Mutations in an antibody Fv against the Toprim domain of RecR

The site on the Toprim domain of Pseudomonas aeruginosa recombination protein RecR poses a problem of mixed chemistry. Leucine, proline and tyrosine side chains lie among acidic residues, and a glycine-containing loop offers polar backbone beside the helices. A binder must cover nonpolar surface while accommodating groups that are costly to remove from water.

The target sequence is: SLLCVVEGPLDVFAVEQTGYRGRYFVLKGHLSPLDGLGPEAIGIPELEARIRDGAFSEVILATNPTVEGEATAHYIAQLLAGRGLTLSRIAHGVP

The starting Fv is: VH: QVQLVQSGAEVKKPGSSVKVSCKASGGTFSRDTIHWVRQAPGQGLEWIGRIILSRGKINYNQKFKGRATITADKSTSTAYMELSSLRSEDTAVYYCARDDLLILFAMAYWGQGTLVTVSS VL: QIQLTQSPSSLSASVGDRVTITCSASSSIDNLYWYQQKPGKAPKAWIYYGKILLSGVPSRFSGSGSGTDYTLTISSLQPEDFATYYCQQEGPKYTTFGGGTKVEIK

Computed backbone of the complex, before any changes:
Amino acid sequence: SLLCVVEGPLDVFAVEQTGYRGRYFVLKGHLSPLDGLGPEAIGIPELEARIRDGAFSEVILATNPTVEGEATAHYIAQLLAGRGLTLSRIAHGVP
Amino acid sequence: QVQLVQSGAEVKKPGSSVKVSCKASGGTFSRDTIHWVRQAPGQGLEWIGRIILSRGKINYNQKFKGRATITADKSTSTAYMELSSLRSEDTAVYYCARDDLLILFAMAYWGQGTLVTVSS
Amino acid sequence: QIQLTQSPSSLSASVGDRVTITCSASSSIDNLYWYQQKPGKAPKAWIYYGKILLSGVPSRFSGSGSGTDYTLTISSLQPEDFATYYCQQEGPKYTTFGGGTKVEIK
């Protein structure tokens, strides 16, 4: 099964408009050193637990097409590498 | 490749001011955060402040508020830190440092340092 | 404002030793950084988010911890590892450094 990771609740709406009908994990934003927002602040440990406890075959990193969104996707990809998951990156248009 | 090149060493009298420059090359300066950090002889690192160019925002360590002024000139990709009312305790190496947002590192790249000596 | 307390302030060790340096925060954080500084040189970025090594950092280095307690470990000390190590935390209005831990040849 598929898990789609987004930065916030409004992004679920945007991804659903593409026809995606899988499961979501909604982060509490993006990683931001300047704002003091690290992995715990945005829910990454909870994401790891969800993946460990779930039966997902693919994780789609759908954070925003911003520097922060790309950096967050990169961090999560490094974190999840080597776990037998297919990791993919999509960027959706968000103002 | 990112480089930060600082102005040369300075010798100053107490009560005067010093302005240290930090010229950035490589990357996109207008999106940088430039920190200023000093290190007195034999001492640890002390944060002075930062300029967040993408947000037009400056933060100062309260210890230096009123004496330190951080500015930048986007046309020359240069950040500046001016410290006024110098005292002998301000003798230190002054560093600029720049973030790397792609690896989420706050002070990924550092200038070579500028020695400022304050003596009467 | 977050305070960072490093311990020990200095240590003497031999090549091949396992070295452990701690950094304690006054309140819970998740954005701790480590830097290596050699005498006469600028600090070098080393570890971010408490545990991820920058490219080029030898695998004998590791970072661990969460909340208020973070550790930098060198599994087998090498001659080039004699340096001062600083922890640092980036906040929304302030940045804080620990006091440093100097690792010296015994």
């Amino acid at each position: 099964s598929l898990l789609c990771v987004v930065e916030g609740p409004l992004d679920v709406f945007a991804v659903e408009q593409t026809g995606y009908r899988g499961r979501y994990f909604v982060l509490k934003g993006h990683l931001s050193p300047l704002d003091g927002l690290g992995p715990e602040a945005i829910g990454i440990p909870e994401l790891e637990a969800r993946i460990r406890d779930g039966a997902f075959s693919e994780v789609i990193l759908a954070t925003n097409p911003t520097v922060e969104g790309e950096a967050t996707a990169h961090y999560i990809a490094q974190l999840l590498a080597g776990r037998g998951l297919t990791l993919s990156r999509i960027a959706h248009g968000v103002p | 490749q990112v480089q930060l090149v600082q102005s040369g060493a300075e010798v100053k009298k107490p009560g005067s001011s010093v302005k240290v420059s930090c010229k950035a090359s490589g990357g996109t300066f207008s999106r940088d955060t430039i920190h200023w950090v000093r290190q007195a002889p034999g001492q640890g690192l002390e944060w002075i402040g930062r300029i967040i160019l993408s947000r037009g925002k400056i933060n100062y360590n309260q210890k230096f508020k009123g004496r330190a002024t951080i500015t930048a000139d986007k046309s020359t990709s240069t950040a500046y830190m001016e410290l006024s009312s110098l005292r002998s305790e301000d003798t230190a190496v002054y560093y600029c440092a720049r973030d790397d947002l792609l690896i989420l590192f706050a002070m990924a790249y550092w200038g070579q340092g500028t020695l400022v000596t304050v003596s009467s | 404002q977050i305070q960072l307390t490093q311990s020990p302030s200095s240590l003497s060790a031999s090549v091949g030793d396992r070295v452990t340096i701690t950094c304690s925060a006054s309140s819970s954080i998740d954005n701790l950084y480590w830097y290596q500084q050699k005498p006469g040189k600028a600090p070098k970025a080393w570890i971010y988010y408490g545990k991820i090594l920058l490219s080029g950092v030898p695998s004998r280095f590791s970072g661990s911890g969460s909340g208020t307690d973070y550790t930098l470990t060198i599994s087998s000390l090498q001659p080039e590892d004699f340096a001062t190590y600083y922890c640092q935390q980036e906040g929304p209005k302030y940045t804080t450094f620990g006091g440093g831990t100097k690792v010296e040849i015994k």

The structures, and every judgment that a mutation strengthens, weakens or preserves binding, are computed rather than measured. Numbering is sequential along each chain and follows no antibody scheme. Binder residues carry the label VH or VL, and unlabelled residues belong to the target. Each mutant is made from the best design so far.

1. VH p.Arg55Ile/VL p.Lys51Met replaces an arginine that lies against Leu34 and forms a salt bridge with Asp35, and a lysine that grazes Tyr75. The predicted effect on binding is strongly negative. No reliable binding arrangement emerges. Loss of the salt bridge is a plausible cause, although the two mutations cannot be separated.

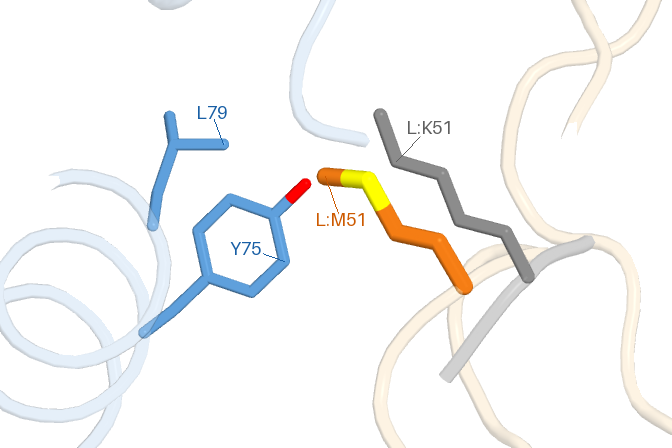
VL p.Lys51Met is shown near Tyr75 and Leu79, with the old side chain gray, the new one orange and target residues blue. In every panel, a dashed line is a polar contact in that particular model; the text follows the consensus of the predictions, so the two can differ.

2. VH p.Leu102Phe/VL p.Lys51Ser changes a leucine that brushes Val67, Ala71 and His74, and the lysine near Tyr75. In simulations, this mutant is predicted to bind about as favorably as the starting design, which is retained. The phenylalanine rests on Glu70 and His74, while the serine has no stable contact. Losses elsewhere, including the hydrogen bond from VL Asp30 to Ala41, may offset the added packing.

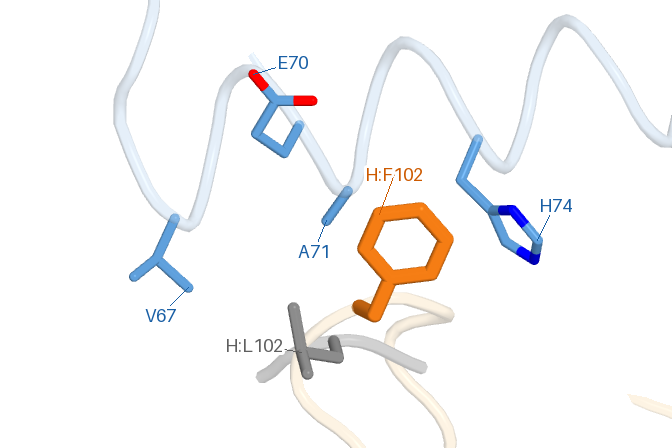
VH p.Leu102Phe is shown with Val67, Glu70, Ala71 and His74.

3. VH p.Arg55Trp/VL p.Ile52Met replaces the arginine paired with Asp35 and an isoleucine touching Tyr75. Upon these mutations, the complex is predicted to form far less readily. The Fv cannot be placed with confidence. Both mutants lacking VH Arg55 fare badly, suggesting that nonpolar bulk cannot substitute for its charge.

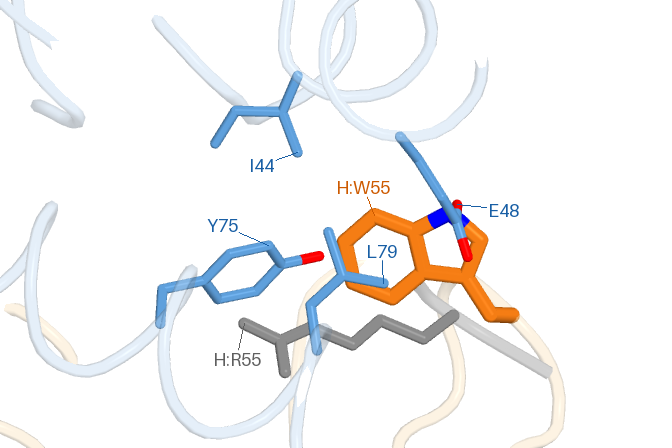
VH p.Arg55Trp is shown with Ile44, Glu48, Tyr75 and Leu79, with the old binder superimposed on the new pose.

4. VH p.Thr33Tyr/VL p.Ile52Tyr puts aromatic rings in place of a threonine touching Leu34 and the isoleucine touching Tyr75. Against the starting design, the mutant is expected to lose heavily on binding. Its position on the target is uncertain, so contacts offer no explanation, though either ring may be too large for the space.

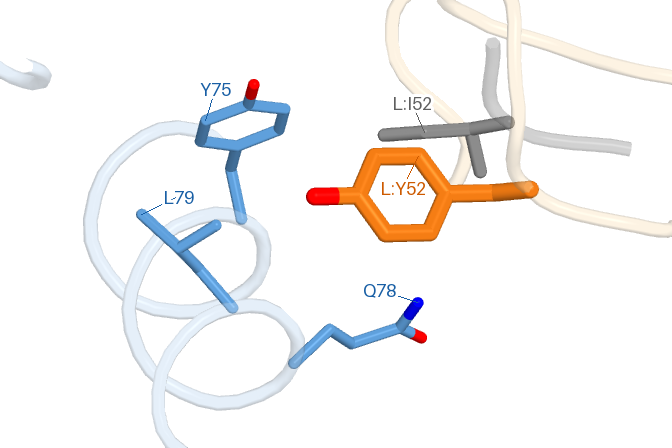
VL p.Ile52Tyr is shown with Tyr75, Gln78 and Leu79.

5. VL p.Tyr48Asp/VL p.Tyr49Ala replaces a framework tyrosine that grazes Gln78 and a CDR-L2 tyrosine that covers Leu31, Gly38, Pro39 and Tyr75. The computed effect on binding is strongly negative, and no dependable complex results. Alanine probably cannot span loop and helix as the ring does, and a new carboxylate may suit this acidic site poorly.

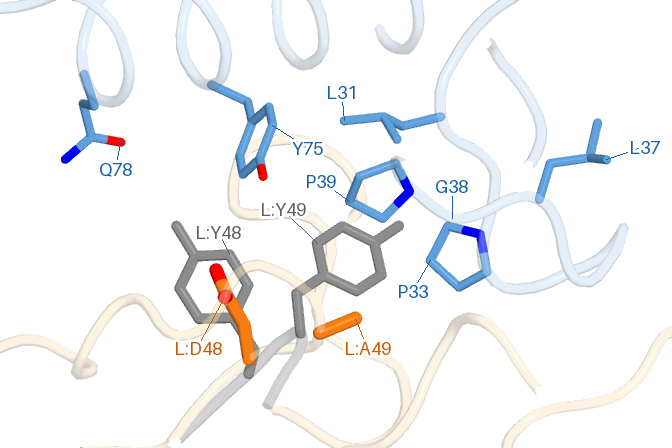
VL p.Tyr48Asp/VL p.Tyr49Ala is shown with residues including Leu31, Pro39, Tyr75 and Gln78.

6. VL p.Ile29Val/VL p.Glu90Val changes an isoleucine in marginal contact with Glu40 and a glutamate that skims Pro33, Leu34 and Gly36. In simulations, the mutant is predicted to bind slightly more favorably than the starting design, and both mutations are carried forward. VL Val90 settles against Pro33, while VL Val29 has no lasting contact. A nonpolar group is plausibly easier than a carboxylate to bury beside proline.

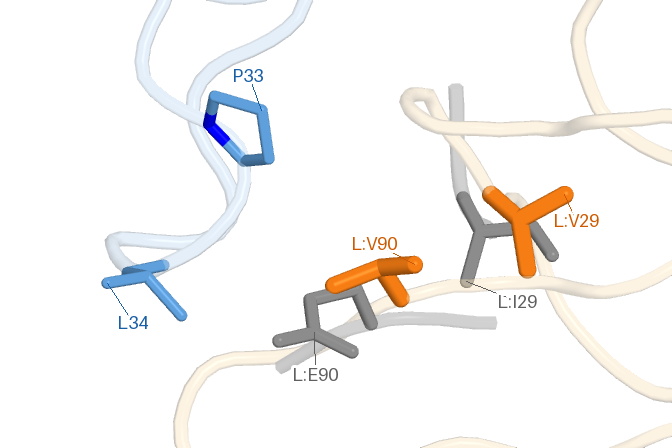
VL p.Ile29Val/VL p.Glu90Val is shown with Pro33 and Leu34.

7. VH p.Ser54Ile/VH p.Ala108Asp alters two residues that have no consistent contact with the target. With these mutations, the modelled complex forms about as readily, and neither is kept. VH Arg55 gains a salt bridge with Glu68, but the new side chains also stay clear of the target, which probably explains the tie.

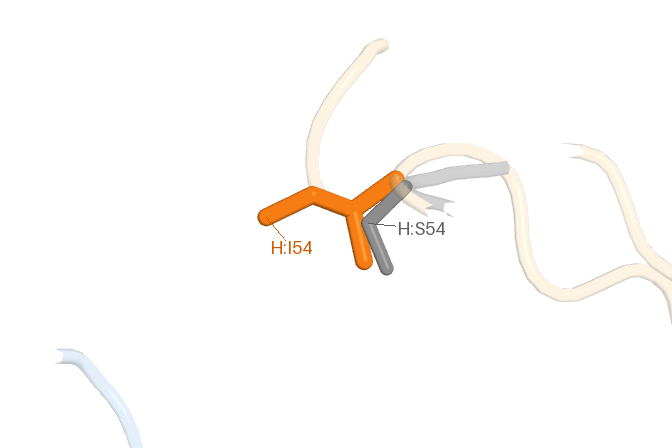
VH p.Ser54Ile is shown with the old binder superimposed on the new pose and no target residue close enough to draw.

8. VL p.Asp30Glu/VL p.Asn31Phe lengthens an aspartate that hydrogen-bonds to the backbone of Gly38, Glu40 and Ala41, and replaces an asparagine touching Pro33. Against the best design so far, the mutant is predicted to lose on binding. The phenylalanine reaches Ser32, Pro33, Leu37 and Gly38, but the bond to Ala41 disappears and VL Val90 leaves Pro33. The larger pair may disturb the fit around the target loop.

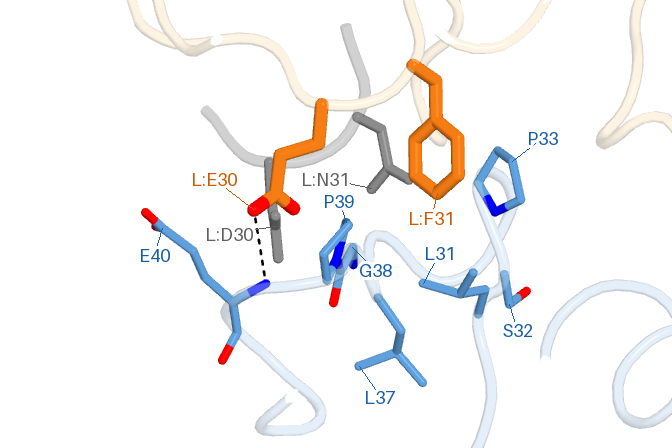
VL p.Asp30Glu/VL p.Asn31Phe is shown with residues including Ser32, Pro33, Gly38 and Glu40.

9. VL p.Asp30Glu/VL p.Val90Glu lengthens the same backbone-binding aspartate and restores glutamate in place of the valine on Pro33. The predicted effect on binding is negative. VL Glu30 lacks the hydrogen bond to Gly38, and VL Glu90 still meets Pro33. Either the missing bond or the charge against a nonpolar ring could be responsible.

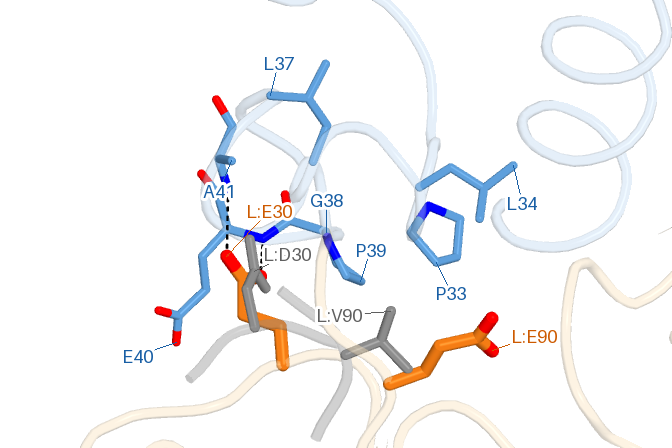
VL p.Asp30Glu/VL p.Val90Glu is shown with residues including Pro33, Gly38, Glu40 and Ala41.

10. VH p.Leu102Ile/VL p.Pro92Tyr changes a leucine that just reaches Val67 and a proline lying against Asp35 and Gly36. In simulations, the mutant is predicted to bind about as favorably as the best design so far and is not adopted. The isoleucine meets His74 and the tyrosine retains only Asp35, so small gains and losses appear to cancel.

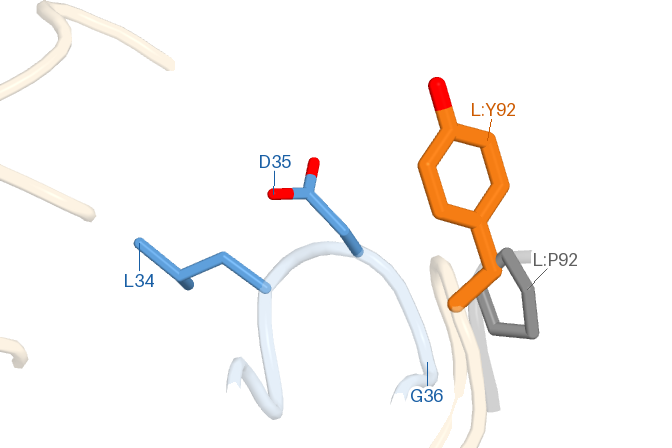
VL p.Pro92Tyr is shown with Leu34, Asp35 and Gly36.

11. VH p.Ser54Pro/VL p.Asp30Glu changes a serine without stable contacts and the aspartate bonded to Gly38, Glu40 and Ala41. Upon these mutations, the complex is computed to form slightly less readily. The proline stays off the target, and the glutamate again misses the Gly38 bond. Its extra methylene may fit this backbone less well, though an indirect effect of the proline remains possible.

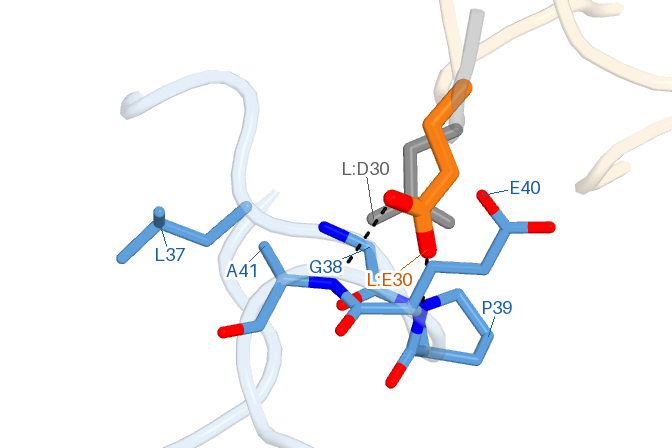
VL p.Asp30Glu is shown with the stretch from Leu37 to Ala41.

12. VL p.Asn31Leu/VL p.Ile52Met replaces the asparagine on Pro33 and the isoleucine that now touches Tyr75 and Gln78. Against the best design so far, the mutant is expected to win on binding, and both mutations are kept. VL Leu31 covers Pro33, Gly36, Leu37 and Gly38, while VL Met52 retains Tyr75 and Gln78. Broader nonpolar coverage of the loop is a likely reason, but the methionine may also contribute.

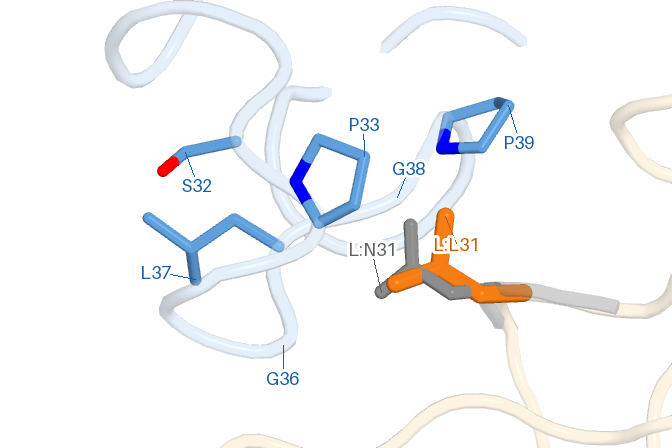
VL p.Asn31Leu is shown with Ser32, Pro33 and Gly36 to Pro39.

13. VH p.Ile103Ala/VL p.Leu31Phe shortens an isoleucine resting on His74 and enlarges the leucine covering Pro33 and Gly36 to Gly38. The computed effect on binding is probably negative. The alanine loses His74, the phenylalanine exchanges Gly36 for Ser32, and VL Asp30 loses its bonds to Gly38 and Glu40. The ring may displace its neighbor, although the lost helix contact could matter too.

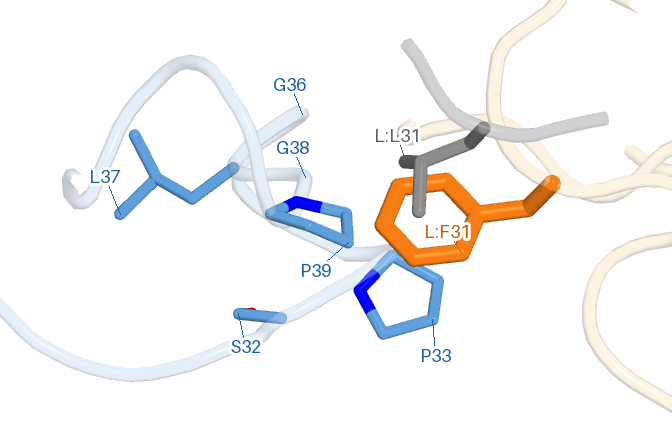
VL p.Leu31Phe is shown with Ser32, Pro33 and Gly36 to Pro39.

14. VH p.Leu101Met/VL p.Tyr49Leu replaces a leucine that brushes Val67 and the tyrosine lying across Leu31, Pro39 and Tyr75. In simulations, the mutant is predicted to bind less favorably than the best design so far, though with some doubt. The methionine engages Val67, but VL Leu49 does not reach target Leu31, and a salt bridge between VL Lys51 and Glu48 is lost. As in mutant 5, the breadth of the tyrosine ring seems useful.

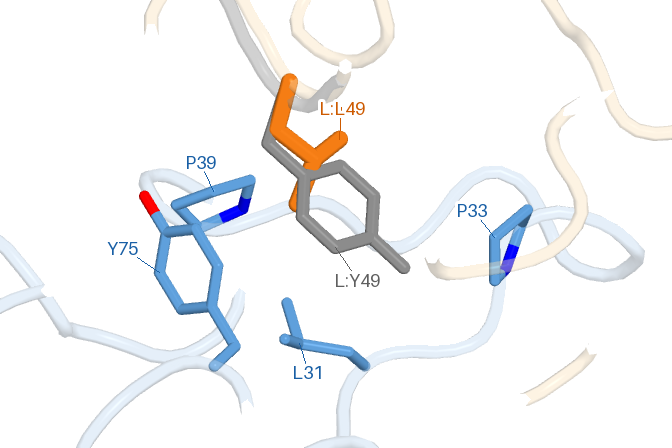
VL p.Tyr49Leu is shown with target Leu31, Pro33, Pro39 and Tyr75.

15. VL p.Asp30Glu/VL p.Leu31Phe enlarges both the aspartate bonded to Gly38, Glu40 and Ala41 and the leucine spread over Pro33 and the loop. With these mutations, the complex is predicted to form far less readily. The backbone hydrogen bonds vanish, VL Glu30 remains near the like charge of Glu40, and the ring misses Leu37. Crowding may leave charge repulsion without compensating bonds.

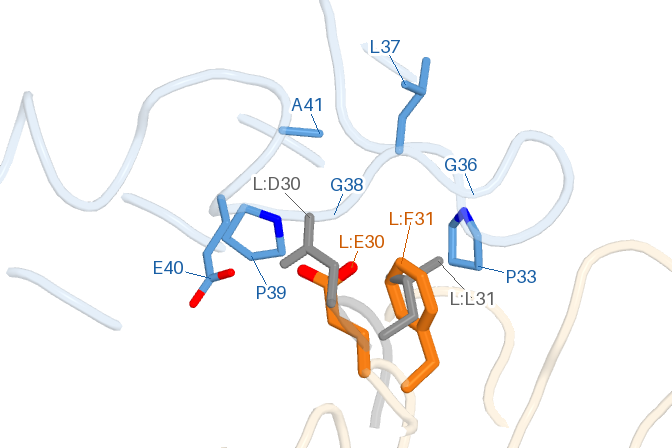
VL p.Asp30Glu/VL p.Leu31Phe is shown with Pro33 and Gly36 to Ala41.

16. VH p.Leu104Gly/VL p.Leu31Ile removes a side chain touching Pro33, Glu68 and Ala71, and exchanges the leucine on Pro33 and Gly36 to Gly38 for its isomer. Against the best design so far, the mutant is predicted to win on binding, and both mutations are carried forward. The isoleucine keeps the same partners and the glycine has no stable contact, so contacts do not explain the gain. Glycine may relax CDR-H3, or the beta-branched isoleucine may fit more snugly.

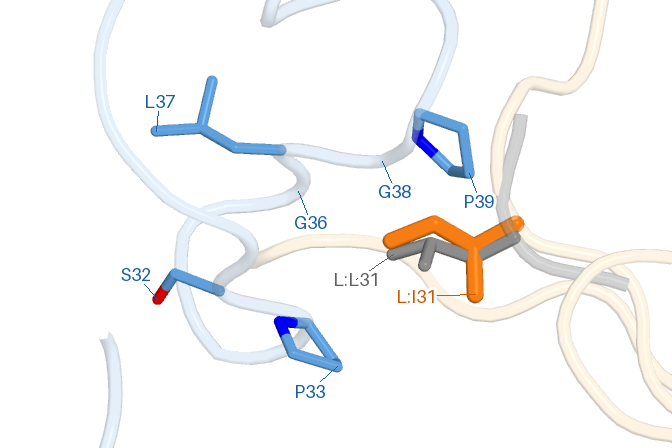
VL p.Leu31Ile is shown with Ser32, Pro33 and Gly36 to Pro39.

17. VH p.Ile103Leu/VL p.Asp30Glu changes the isoleucine on His74 and the aspartate bonded to Gly38, Glu40 and Ala41. The modelled effect on binding is roughly neutral, and neither mutation is kept. The leucine preserves the His74 contact, and the glutamate bonds to Glu40 and Ala41. The Gly38 bond therefore seems dispensable in this setting.

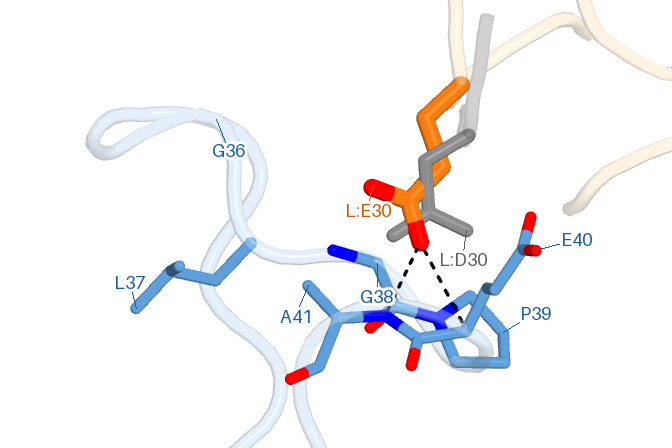
VL p.Asp30Glu is shown with the stretch from Gly36 to Ala41.

18. VL p.Ile31Val/VL p.Lys51His trims the isoleucine covering Pro33 and the loop, and replaces the lysine paired with Glu48. In simulations, the mutant is predicted to bind about as favorably as the best design so far, which stands. The valine holds only Pro33 and Gly36, and the histidine hydrogen-bonds to Tyr75. That bond, with new contact between VL Tyr49 and Gly38, may make up for the lost packing and salt bridge.

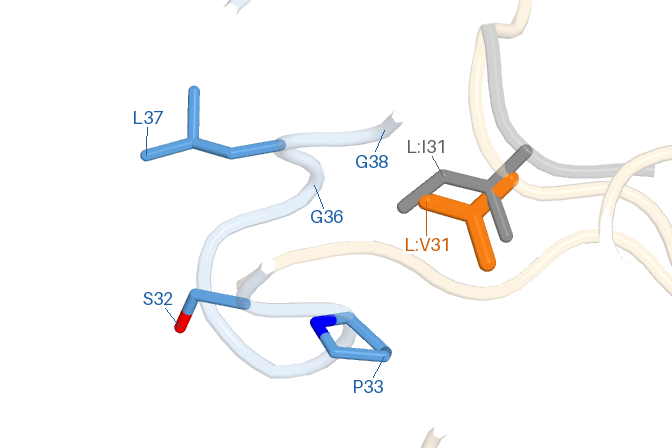
VL p.Ile31Val is shown with Ser32, Pro33 and Gly36 to Gly38.

19. VH p.Asp99Ile/VL p.Asp30Ser replaces one aspartate that grazes Leu34 and another that bonds to the target backbone close to the Glu40 carboxylate. Upon these mutations, the complex is expected to form about as readily, and neither is adopted. The isoleucine has no stable contact, and the serine only skims Gly36 and Glu40. Relief of charge repulsion may balance the lost hydrogen bonds.

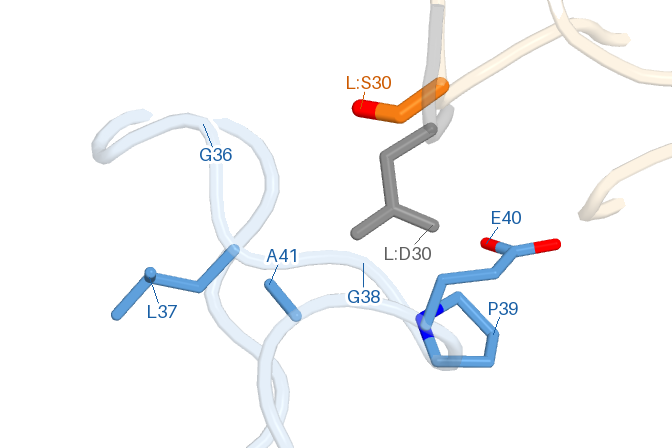
VL p.Asp30Ser is shown with the stretch from Gly36 to Ala41.

The best design overall is mutant 16, which is predicted to bind far better than the starting Fv and has a confidently modelled interface. It carries VH p.Leu104Gly/VL p.Ile29Val/VL p.Asn31Ile/VL p.Ile52Met/VL p.Glu90Val.

Its sequence is: VH: QVQLVQSGAEVKKPGSSVKVSCKASGGTFSRDTIHWVRQAPGQGLEWIGRIILSRGKINYNQKFKGRATITADKSTSTAYMELSSLRSEDTAVYYCARDDLLIGFAMAYWGQGTLVTVSS VL: QIQLTQSPSSLSASVGDRVTITCSASSSVDILYWYQQKPGKAPKAWIYYGKMLLSGVPSRFSGSGSGTDYTLTISSLQPEDFATYYCQQVGPKYTTFGGGTKVEIK

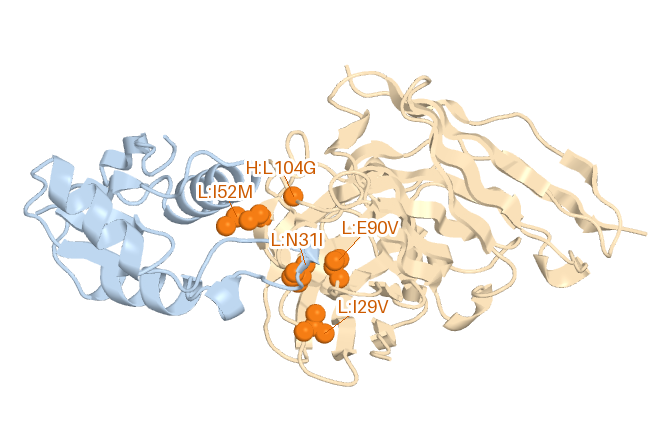
The whole final complex is shown with the target pale blue, the binder pale orange and side chains that differ from the start as orange spheres.

Because all mutations come in pairs, preferences at single positions are inferences. The predictions favor medium-sized aliphatic side chains around Pro33 and the Gly36 to Gly38 loop: isoleucine, leucine or valine at VL 31, and valine at VL 90. They favor tyrosine at VL 49 to span target Leu31, Pro39 and Tyr75, and arginine at VH 55 to cover Leu34 and pair with Asp35. Methionine at VL 52 lies along Tyr75, Gln78 and Leu79, while nonpolar residues at VH 101 to 103 meet Val67, Glu70 and His74. VH 104 needs no side chain. At VL 30, aspartate binds the target backbone, serine appears tolerated, and no mutant with glutamate improves predicted binding.

The predictions disfavor mutants that remove VH Arg55 or VL Tyr49, place phenylalanine at VL 31, or put tyrosines at both VH 33 and VL 52. Overall, they favor compact nonpolar coverage of the loop, with the existing tyrosine and arginine left in place.